An exposed strand edge beside a greasy patch ringed with carboxylates poses a mixed chemical problem: a partner has to satisfy backbone hydrogen bonds and cover nonpolar surface without stranding the nearby charges. That is the site here, on the tRNA threonylcarbamoyladenosine biosynthesis protein TsaE from an Acidobacteriota bacterium. Every structure and binding effect I describe is computed, not measured.

The target sequence: MGEIFPEEVQTDSAAATRAWGSRLAGHLGAGSVVLLFGELGAGKTCLVKGIAAGLGLDPRRVHSPSFIMVNCYEGQPPLNHVDLYRLEEGEDFSDLGLEELFRGTGVTVVEWAERLPVQARPLPRWEIELEHAGADNRRLRLHILSAHQPFR

The starting 67-residue minibinder: MSKEYKLTLKEMRRVKKGRKKLMREIVEKGDAKEVIDKYFDSAGAKFFFKIVLKAYGLEKYLGEDDQ

This is the structural model for those sequences.
Amino acid sequence: MGEIFPEEVQTDSAAATRAWGSRLAGHLGAGSVVLLFGELGAGKTCLVKGIAAGLGLDPRRVHSPSFIMVNCYEGQPPLNHVDLYRLEEGEDFSDLGLEELFRGTGVTVVEWAERLPVQARPLPRWEIELEHAGADNRRLRLHILSAHQPFR
Amino acid sequence: MSKEYKLTLKEMRRVKKGRKKLMREIVEKGDAKEVIDKYFDSAGAKFFFKIVLKAYGLEKYLGEDDQ
């Protein structure tokens, strides 16, 4: 992986957050897992729309969850949009079969990844922390965690 | 237009709860379609269970279009 992509950025609009996500998508491939952390309204779904656009999907089809936990979009690669917001405290994540998605060939993006126990977070993975930074500004921090494998 | 499949928490749990029994039944019958259609009503749940089958190396029991 090149070192062109910034590990931390501040965006000043939803459009800027979507643009960052679209550029990030250029670094994602089959089997990539992206875990999103951050408070309500920090821009997680906006970022997913950007990633979707960068993967060649229509970002307008990406929506905030209601009773939907997983939305899978066909594509090359497919996009699996997971939102753990509705996962209640004390529920066992192993009841959900998320590991099967992680092992697949799609790009899997998980909102509210705080709900996913650390031992269930796959390697390799991309972690993105989103924070409010005043007004319409957001701060995005990227951390890439690799398995113990050589680079290709 | 790309197809999309939506799953609720309830559907995710149903797939998880049934997976061991259903995989055993699929292996015994040699065919997944009838078992999946009998147990699941929603396109999302059926799609997700097919992902589960692939993750467990059981895709040979799916139709060619689903492999």
């Amino acid at each position: 992986m090149g070192e062109i992509f910034p590990e931390e950025v501040q965006t000043d609009s939803a459009a800027a957050t979507r643009a960052w996500g679209s550029r990030l998508a250029g670094h994602l491939g089959a089997g990539s897992v992206v875990l999103l952390f951050g408070e309500l309204g920090a821009g997680k779904t906006c970022l997913v729309k950007g990633i979707a656009a960068g993967l060649g999907l229509d970002p307008r089809r990406v929506h905030s969850p209601s009773f939907i936990m997983v939305n899978c979009y066909e594509g090359q690669p497919p996009l699996n949009h997971v939102d753990l917001y509705r996962l209640e405290e004390g529920e066992d994540f192993s009841d959900l079969g998320l590991e099967e998605l992680f092992r697949g060939t799609g790009v899997t993006v998980v909102e509210w990844a705080e709900r996913l126990p650390v031992q269930a977070r796959p390697l390799p993975r991309w972690e993105i922390e989103l924070e409010h930074a005043g007004a319409d500004n957001r701060r995005l921090r990227l951390h890439i965690l690799s398995a113990h494998q050589p680079f290709r | 237009m790309s197809k999309e499949y939506k799953l609720t928490l309830k559907e995710m749990r149903r797939v998880k709860k049934g997976r061991k029994k259903l995989m055993r039944e699929i292996v015994e019958k040699g065919d997944a379609k009838e078992v999946i259609d009998k147990y699941f009503d929603s396109a999302g749940a059926k799609f997700f269970f097919k992902i589960v089958l692939k993750a467990y190396g059981l895709e040979k029991y799916l139709g060619e279009d689903d492999q």

The binder pairs a short strand with target residues Met69 to Glu74, and lays its first and third helices over the target's Leu96 to Leu101. Changes are always in the binder, and each mutant is built on and compared with the incumbent, the best design so far.

Thr8→Val alters a loop residue that grazes the target's Phe67, Ile68 and Met69. The modelled interface deteriorates severely, and no reliable pose emerges. Such light contacts hardly explain this; perhaps the hydroxyl organizes the turn from strand to helix.

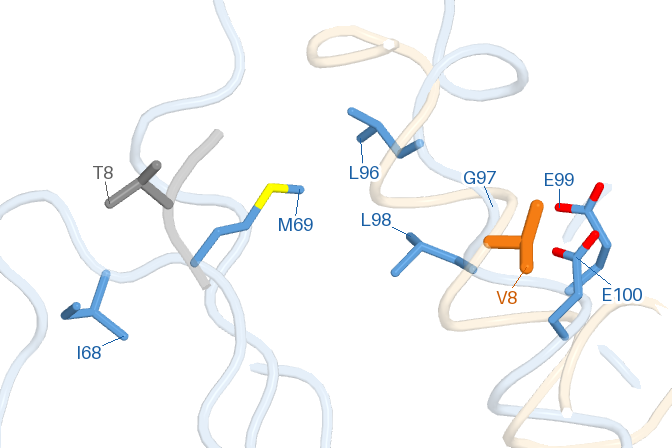
Thr8→Val overlaid on the earlier pose near target Ile68 and Met69, with the old side chain gray, the new one orange and target residues blue. These views use one predicted model apiece and draw its polar contacts as dashes; the text goes by what most predictions agree on, which may be fewer bonds.

Leu7→Met falls in the strand, where the backbone hydrogen-bonds to target Met69 and Val70. Predicted stability is about the same, so leucine stays. Methionine keeps those bonds and adds packing against Val70 and Cys72, possibly offset by the cost of ordering a flexible chain.

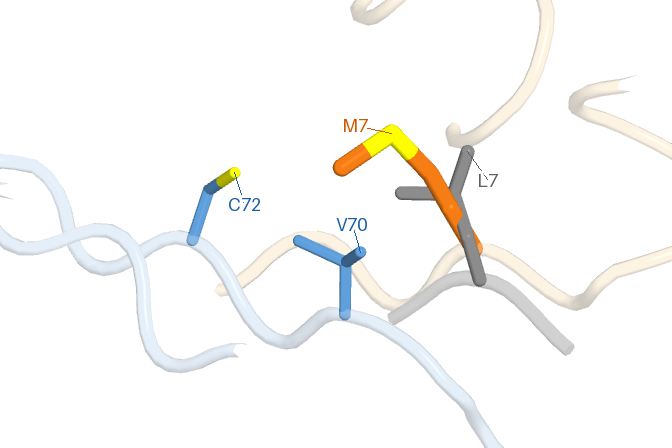
Leu7→Met beside target Val70 and Cys72.

Lys3→Glu and Leu7→Pro come together. Lys3 rests on target Glu74 and pairs with its backbone, while Leu7 pairs with Met69 and Val70. The combination is predicted to destabilize the complex greatly, leaving the pose uncertain. Proline has no amide hydrogen for strand pairing, and glutamate could repel Glu74; either might be responsible.

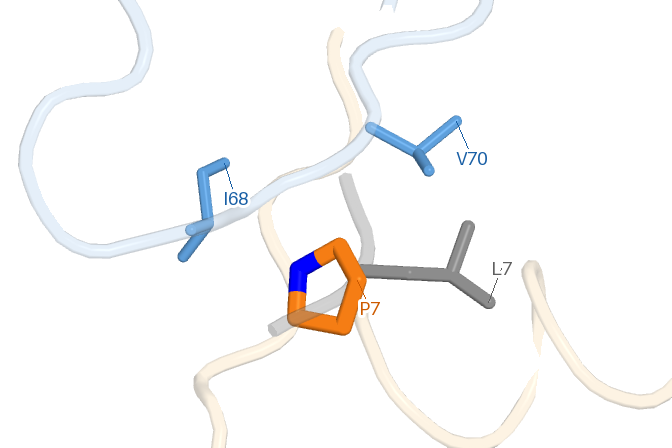
Leu7→Pro with target Ile68 and Val70.

Ser2→Trp enlarges a loop residue that only brushes target Leu57, Arg61 and Glu74. The modelled interface is no better or worse, and serine remains. The indole lies against Leu57 and Tyr73, but packing at a presumably mobile terminus seems worth little.

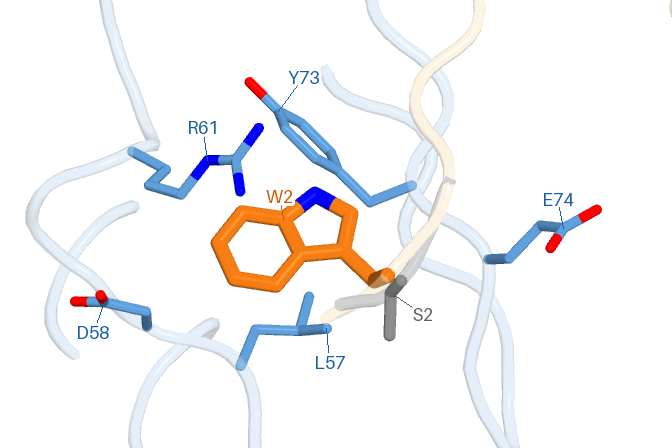
Ser2→Trp among target Leu57, Arg61, Tyr73 and Glu74.

Phe47→Val removes a third-helix ring that leans on target Cys72. The prediction hardly moves, and the incumbent stands. Valine makes no persistent contact with the target, suggesting that the ring's contribution is modest.

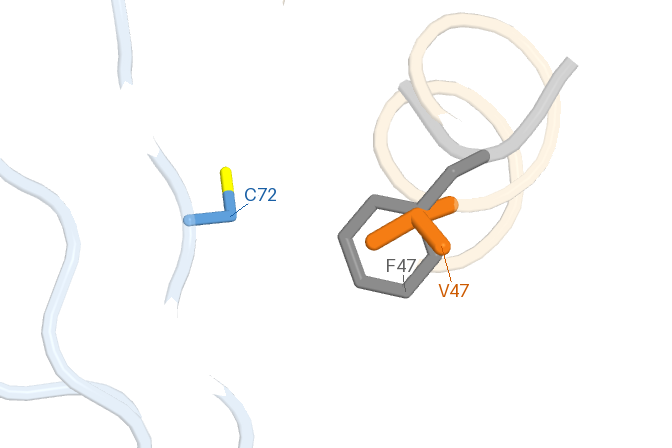
Phe47→Val opposite target Cys72.

Arg19→Leu replaces a first-helix residue salt-bridged to target Glu100. Predicted stability is essentially unchanged, so arginine is retained. Leucine scarcely reaches Glu100; an exposed ion pair may earn little more than it costs to desolvate.

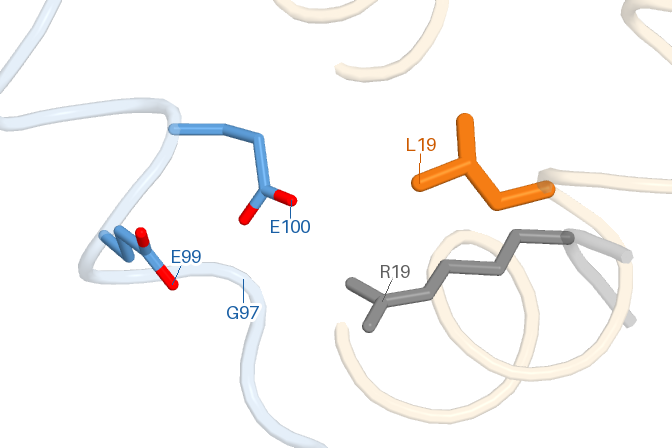
Arg19→Leu near target Glu99 and Glu100.

Phe48→Tyr adds a hydroxyl to a third-helix ring sitting on target Gly97 and Leu101. The modelled interface holds level, and the change is dropped. Tyrosine keeps the Leu101 contact and hydrogen-bonds to the Gly97 backbone, probably just replacing a bond to water.

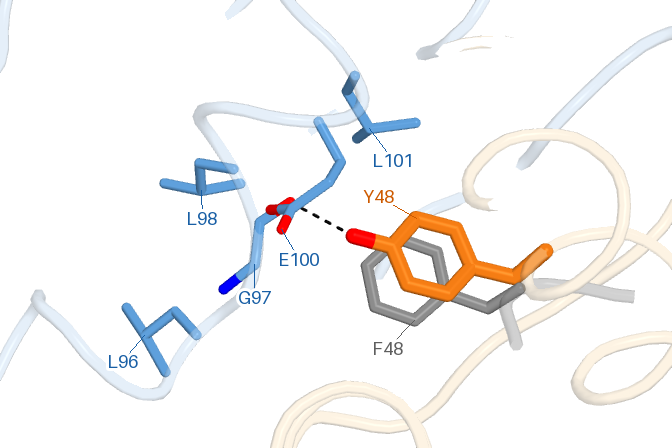
Phe48→Tyr with target Gly97 and Leu101.

Ala55→Val enlarges a third-helix side chain that touches target Glu100. This is predicted to stabilize the complex substantially, and the mutant becomes the incumbent. Valine reaches both Glu100 and Arg103. Charged residues have nonpolar stems, and the extra methyl groups plausibly fill space against them.

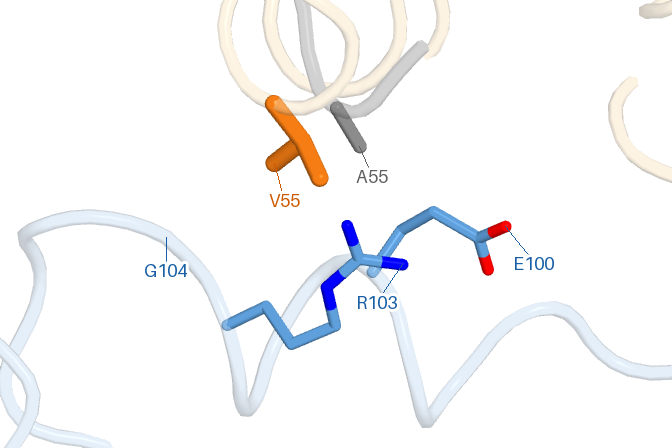
Ala55→Val against target Glu100, Arg103 and Gly104.

Ser2→Pro stiffens the terminal loop, where serine now skims target Leu57 and Glu74. The predicted effect is negligible, so serine stays. Proline rests on Glu74 and its backbone hydrogen-bonds to Arg61, but as with tryptophan, new contacts here appear to count for little.

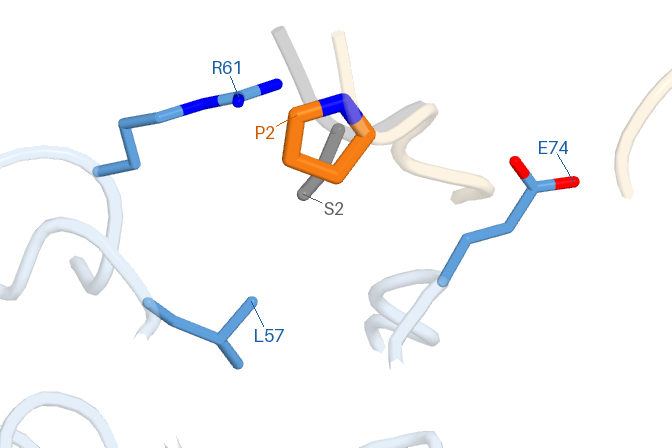
Ser2→Pro near target Leu57, Arg61 and Glu74.

Met12→Val shortens a first-helix residue lying on target Val70 and Leu96. The modelled interface neither improves nor deteriorates, and methionine is kept. Valine contacts Met69 and Leu96 instead. Binder Leu9 and Arg13 lose Leu96 and Lys16 loses its Glu100 salt bridge, while Lys6 gains Asn71 and Arg19 bridges to Glu99. These shifts may roughly cancel.

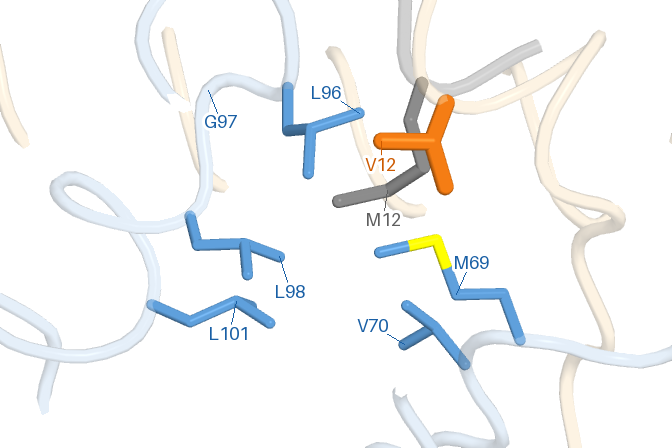
Met12→Val over target Met69, Val70 and Leu96.

Val52→Phe puts a ring where the third helix meets target Glu100. The modelled interface improves, and this mutant takes over, carrying Val55 with it. Phenylalanine still lies on Glu100, although binder Arg19 loses its salt bridge there. Broader coverage of the glutamate's stem is a reasonable guess, but the contacts don't settle it.

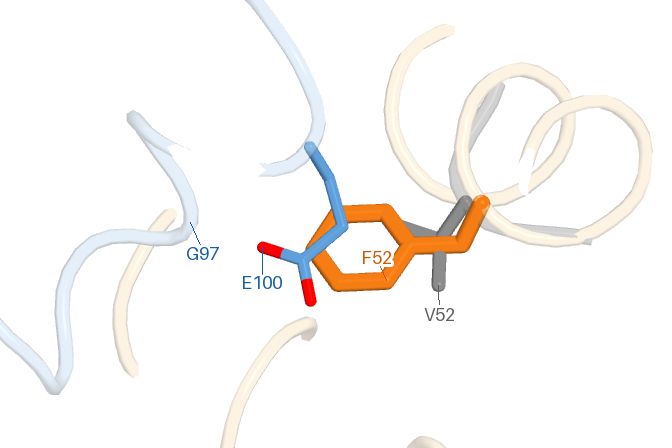
Val52→Phe beside target Gly97 and Glu100.

Tyr5→Lys changes a strand residue that pairs with the backbone of target Cys72 and both rests on and hydrogen-bonds to Glu74. Severe destabilization is predicted, with no trustworthy placement of the binder. A positive charge looks attractive beside Glu74, yet it apparently cannot replace the ring, which may brace the strand.

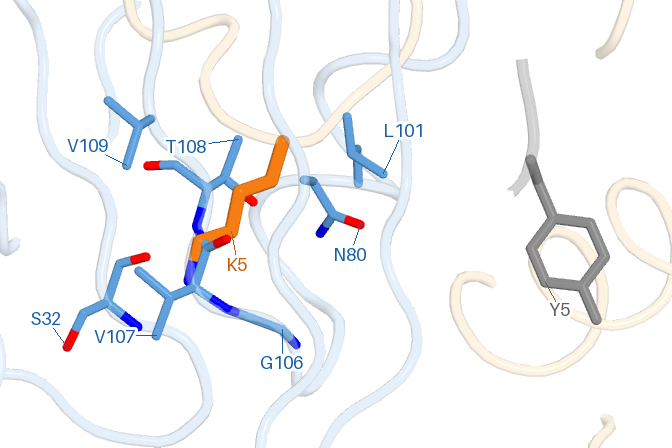
Tyr5→Lys overlaid on the earlier pose, with target Ser32, Asn80, Leu101 and Val107 drawn.

Val55→Ala trims the side chain touching target Glu100 and Arg103, now with Phe52 present. The modelled interface deteriorates, so valine stays. Alanine loses Arg103, and new contacts from binder Lys16 to Glu99, Ile51 to Leu101 and Phe52 to Gly97 fail to compensate. Valine's extra bulk seems useful in both backgrounds.

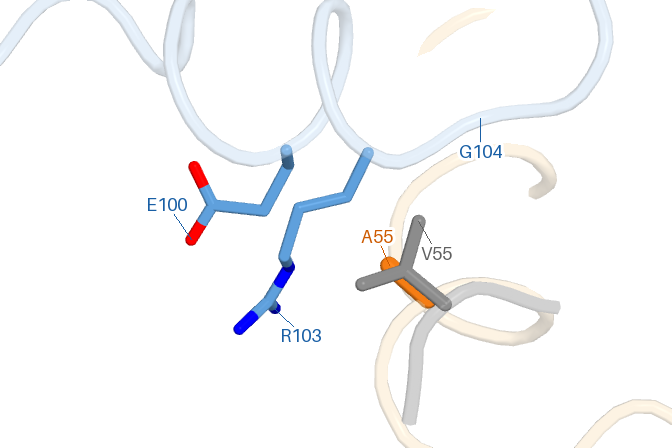
Val55→Ala with target Glu100, Arg103 and Gly104.

Met1→Pro accompanies Phe48→Met. Met1 has no lasting target contact, while Phe48 covers target Gly97 and Leu101. Together they are predicted to stabilize the complex, and both enter the incumbent. Pro1 stays clear of the target and Met48 keeps Leu101. Binder Met12 and Phe52 now reach Gly97 and Lys6 reaches Asn71, while Leu7 stops packing against Val70. A pliable methionine may let its neighbours settle, but neither change is tested alone.

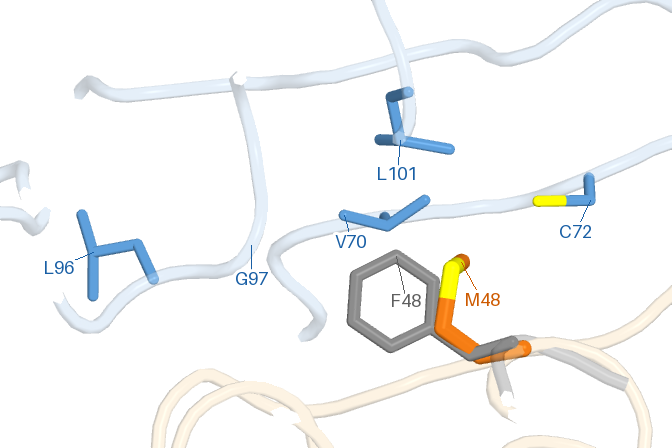
Phe48→Met among target Val70, Leu96, Gly97 and Leu101.

Tyr5→Arg and Phe52→Lys exchange two rings for positive charges, one at target Cys72 and Glu74, the other over Gly97 and Glu100. The modelled interface deteriorates drastically, and no dependable pose is found. Lost aromatic packing may outweigh any attraction to the glutamates, though the two effects cannot be separated.

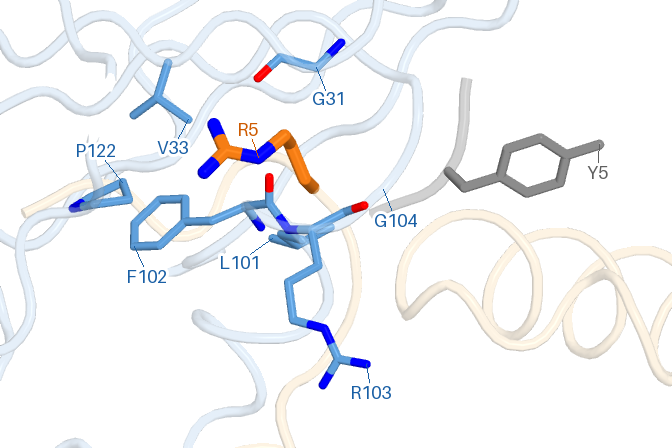
Tyr5→Arg overlaid on the earlier pose, with target Val33, Leu101, Phe102 and Arg103 drawn.

Tyr5→Glu puts an acid in place of the ring bonded to and resting on target Glu74. It is predicted to destabilize the complex strongly. The backbone bond to Cys72 survives, but the Glu74 contacts vanish and binder Leu9 leaves Met69. Repulsion may contribute, but since lysine also fares badly, loss of tyrosine itself is the likelier common cause.

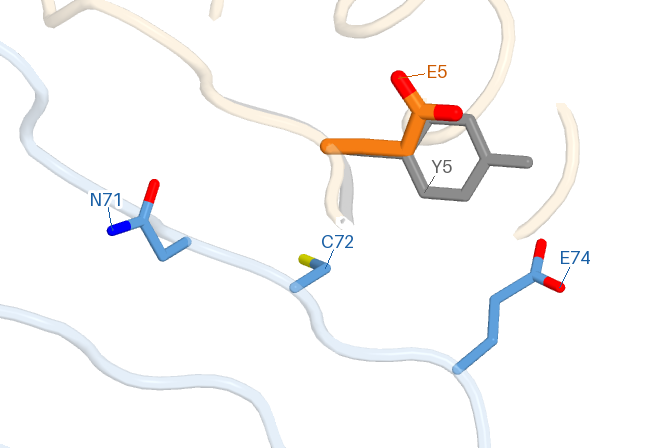
Tyr5→Glu beside target Asn71, Cys72 and Glu74.

Met12→Ile is combined with Tyr56→Glu. Met12 spans target Met69, Val70, Leu96 and Gly97, while Tyr56, on the third helix, lies against Glu100 and hydrogen-bonds to it. A large destabilization is predicted, and both changes are discarded. Ile12 loses only Gly97, whereas Glu56 abandons Glu100 for a salt bridge to Arg103. Binder Ser2 gains a bond to the Glu74 backbone, but Lys6 loses Asn71 and Arg13 loses Leu96. Valine's earlier tolerance at position 12 makes me suspect the lost tyrosine, without proving it.

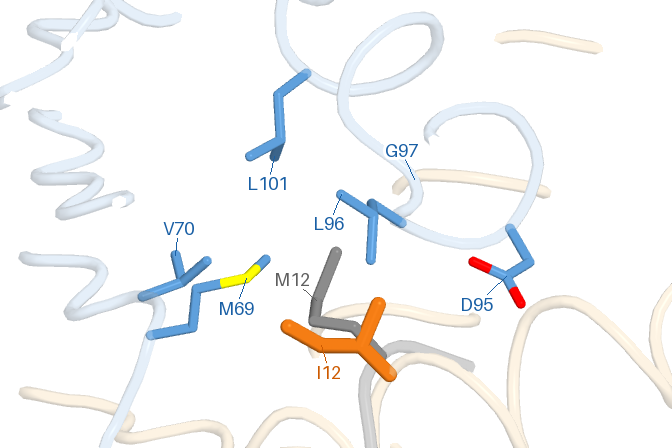
Met12→Ile over target Met69, Val70, Leu96 and Gly97.

The best design overall carries Met1→Pro, Phe48→Met, Val52→Phe and Ala55→Val. Its interface is modelled with confidence, and it is predicted to form a much more stable complex than the starting design.

Its sequence: PSKEYKLTLKEMRRVKKGRKKLMREIVEKGDAKEVIDKYFDSAGAKFMFKIFLKVYGLEKYLGEDDQ

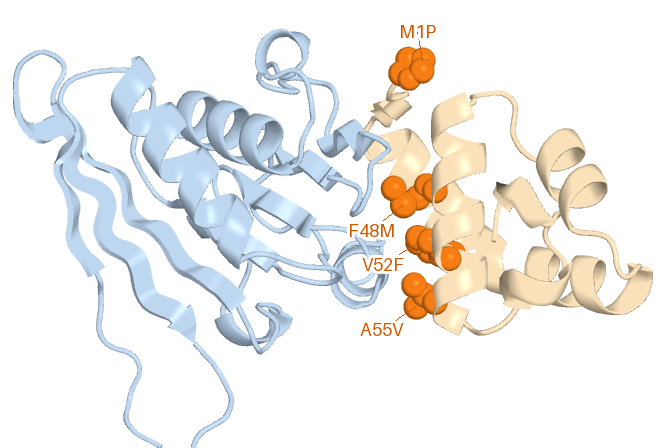
The whole final complex, with the target pale blue, the binder pale orange and side chains that differ from the start as orange spheres.

The predictions favor a binder whose strand pairs with the target through positions 3, 5 and 7, with tyrosine at 5 against Glu74 and threonine at 8 just beyond. Nonpolar side chains at binder positions 9, 12 and 48 cover the target's Met69, Val70, Leu96 and Leu101, with some latitude at 12 and 48. Around target Glu100 and Arg103, the models prefer packing: valine at 55, phenylalanine at 52 and probably tyrosine at 56. Binder positions 2, 19 and 47 seem forgiving.

The changes to avoid, on these predictions, are a charge at 5, valine at 8 and alanine at 55. Proline within the strand and charges at 52 or 56 are also suspect, though each appears only alongside another change. Acidic as this site is, the models favor covering the stems of its charged residues over simply offering them countercharges.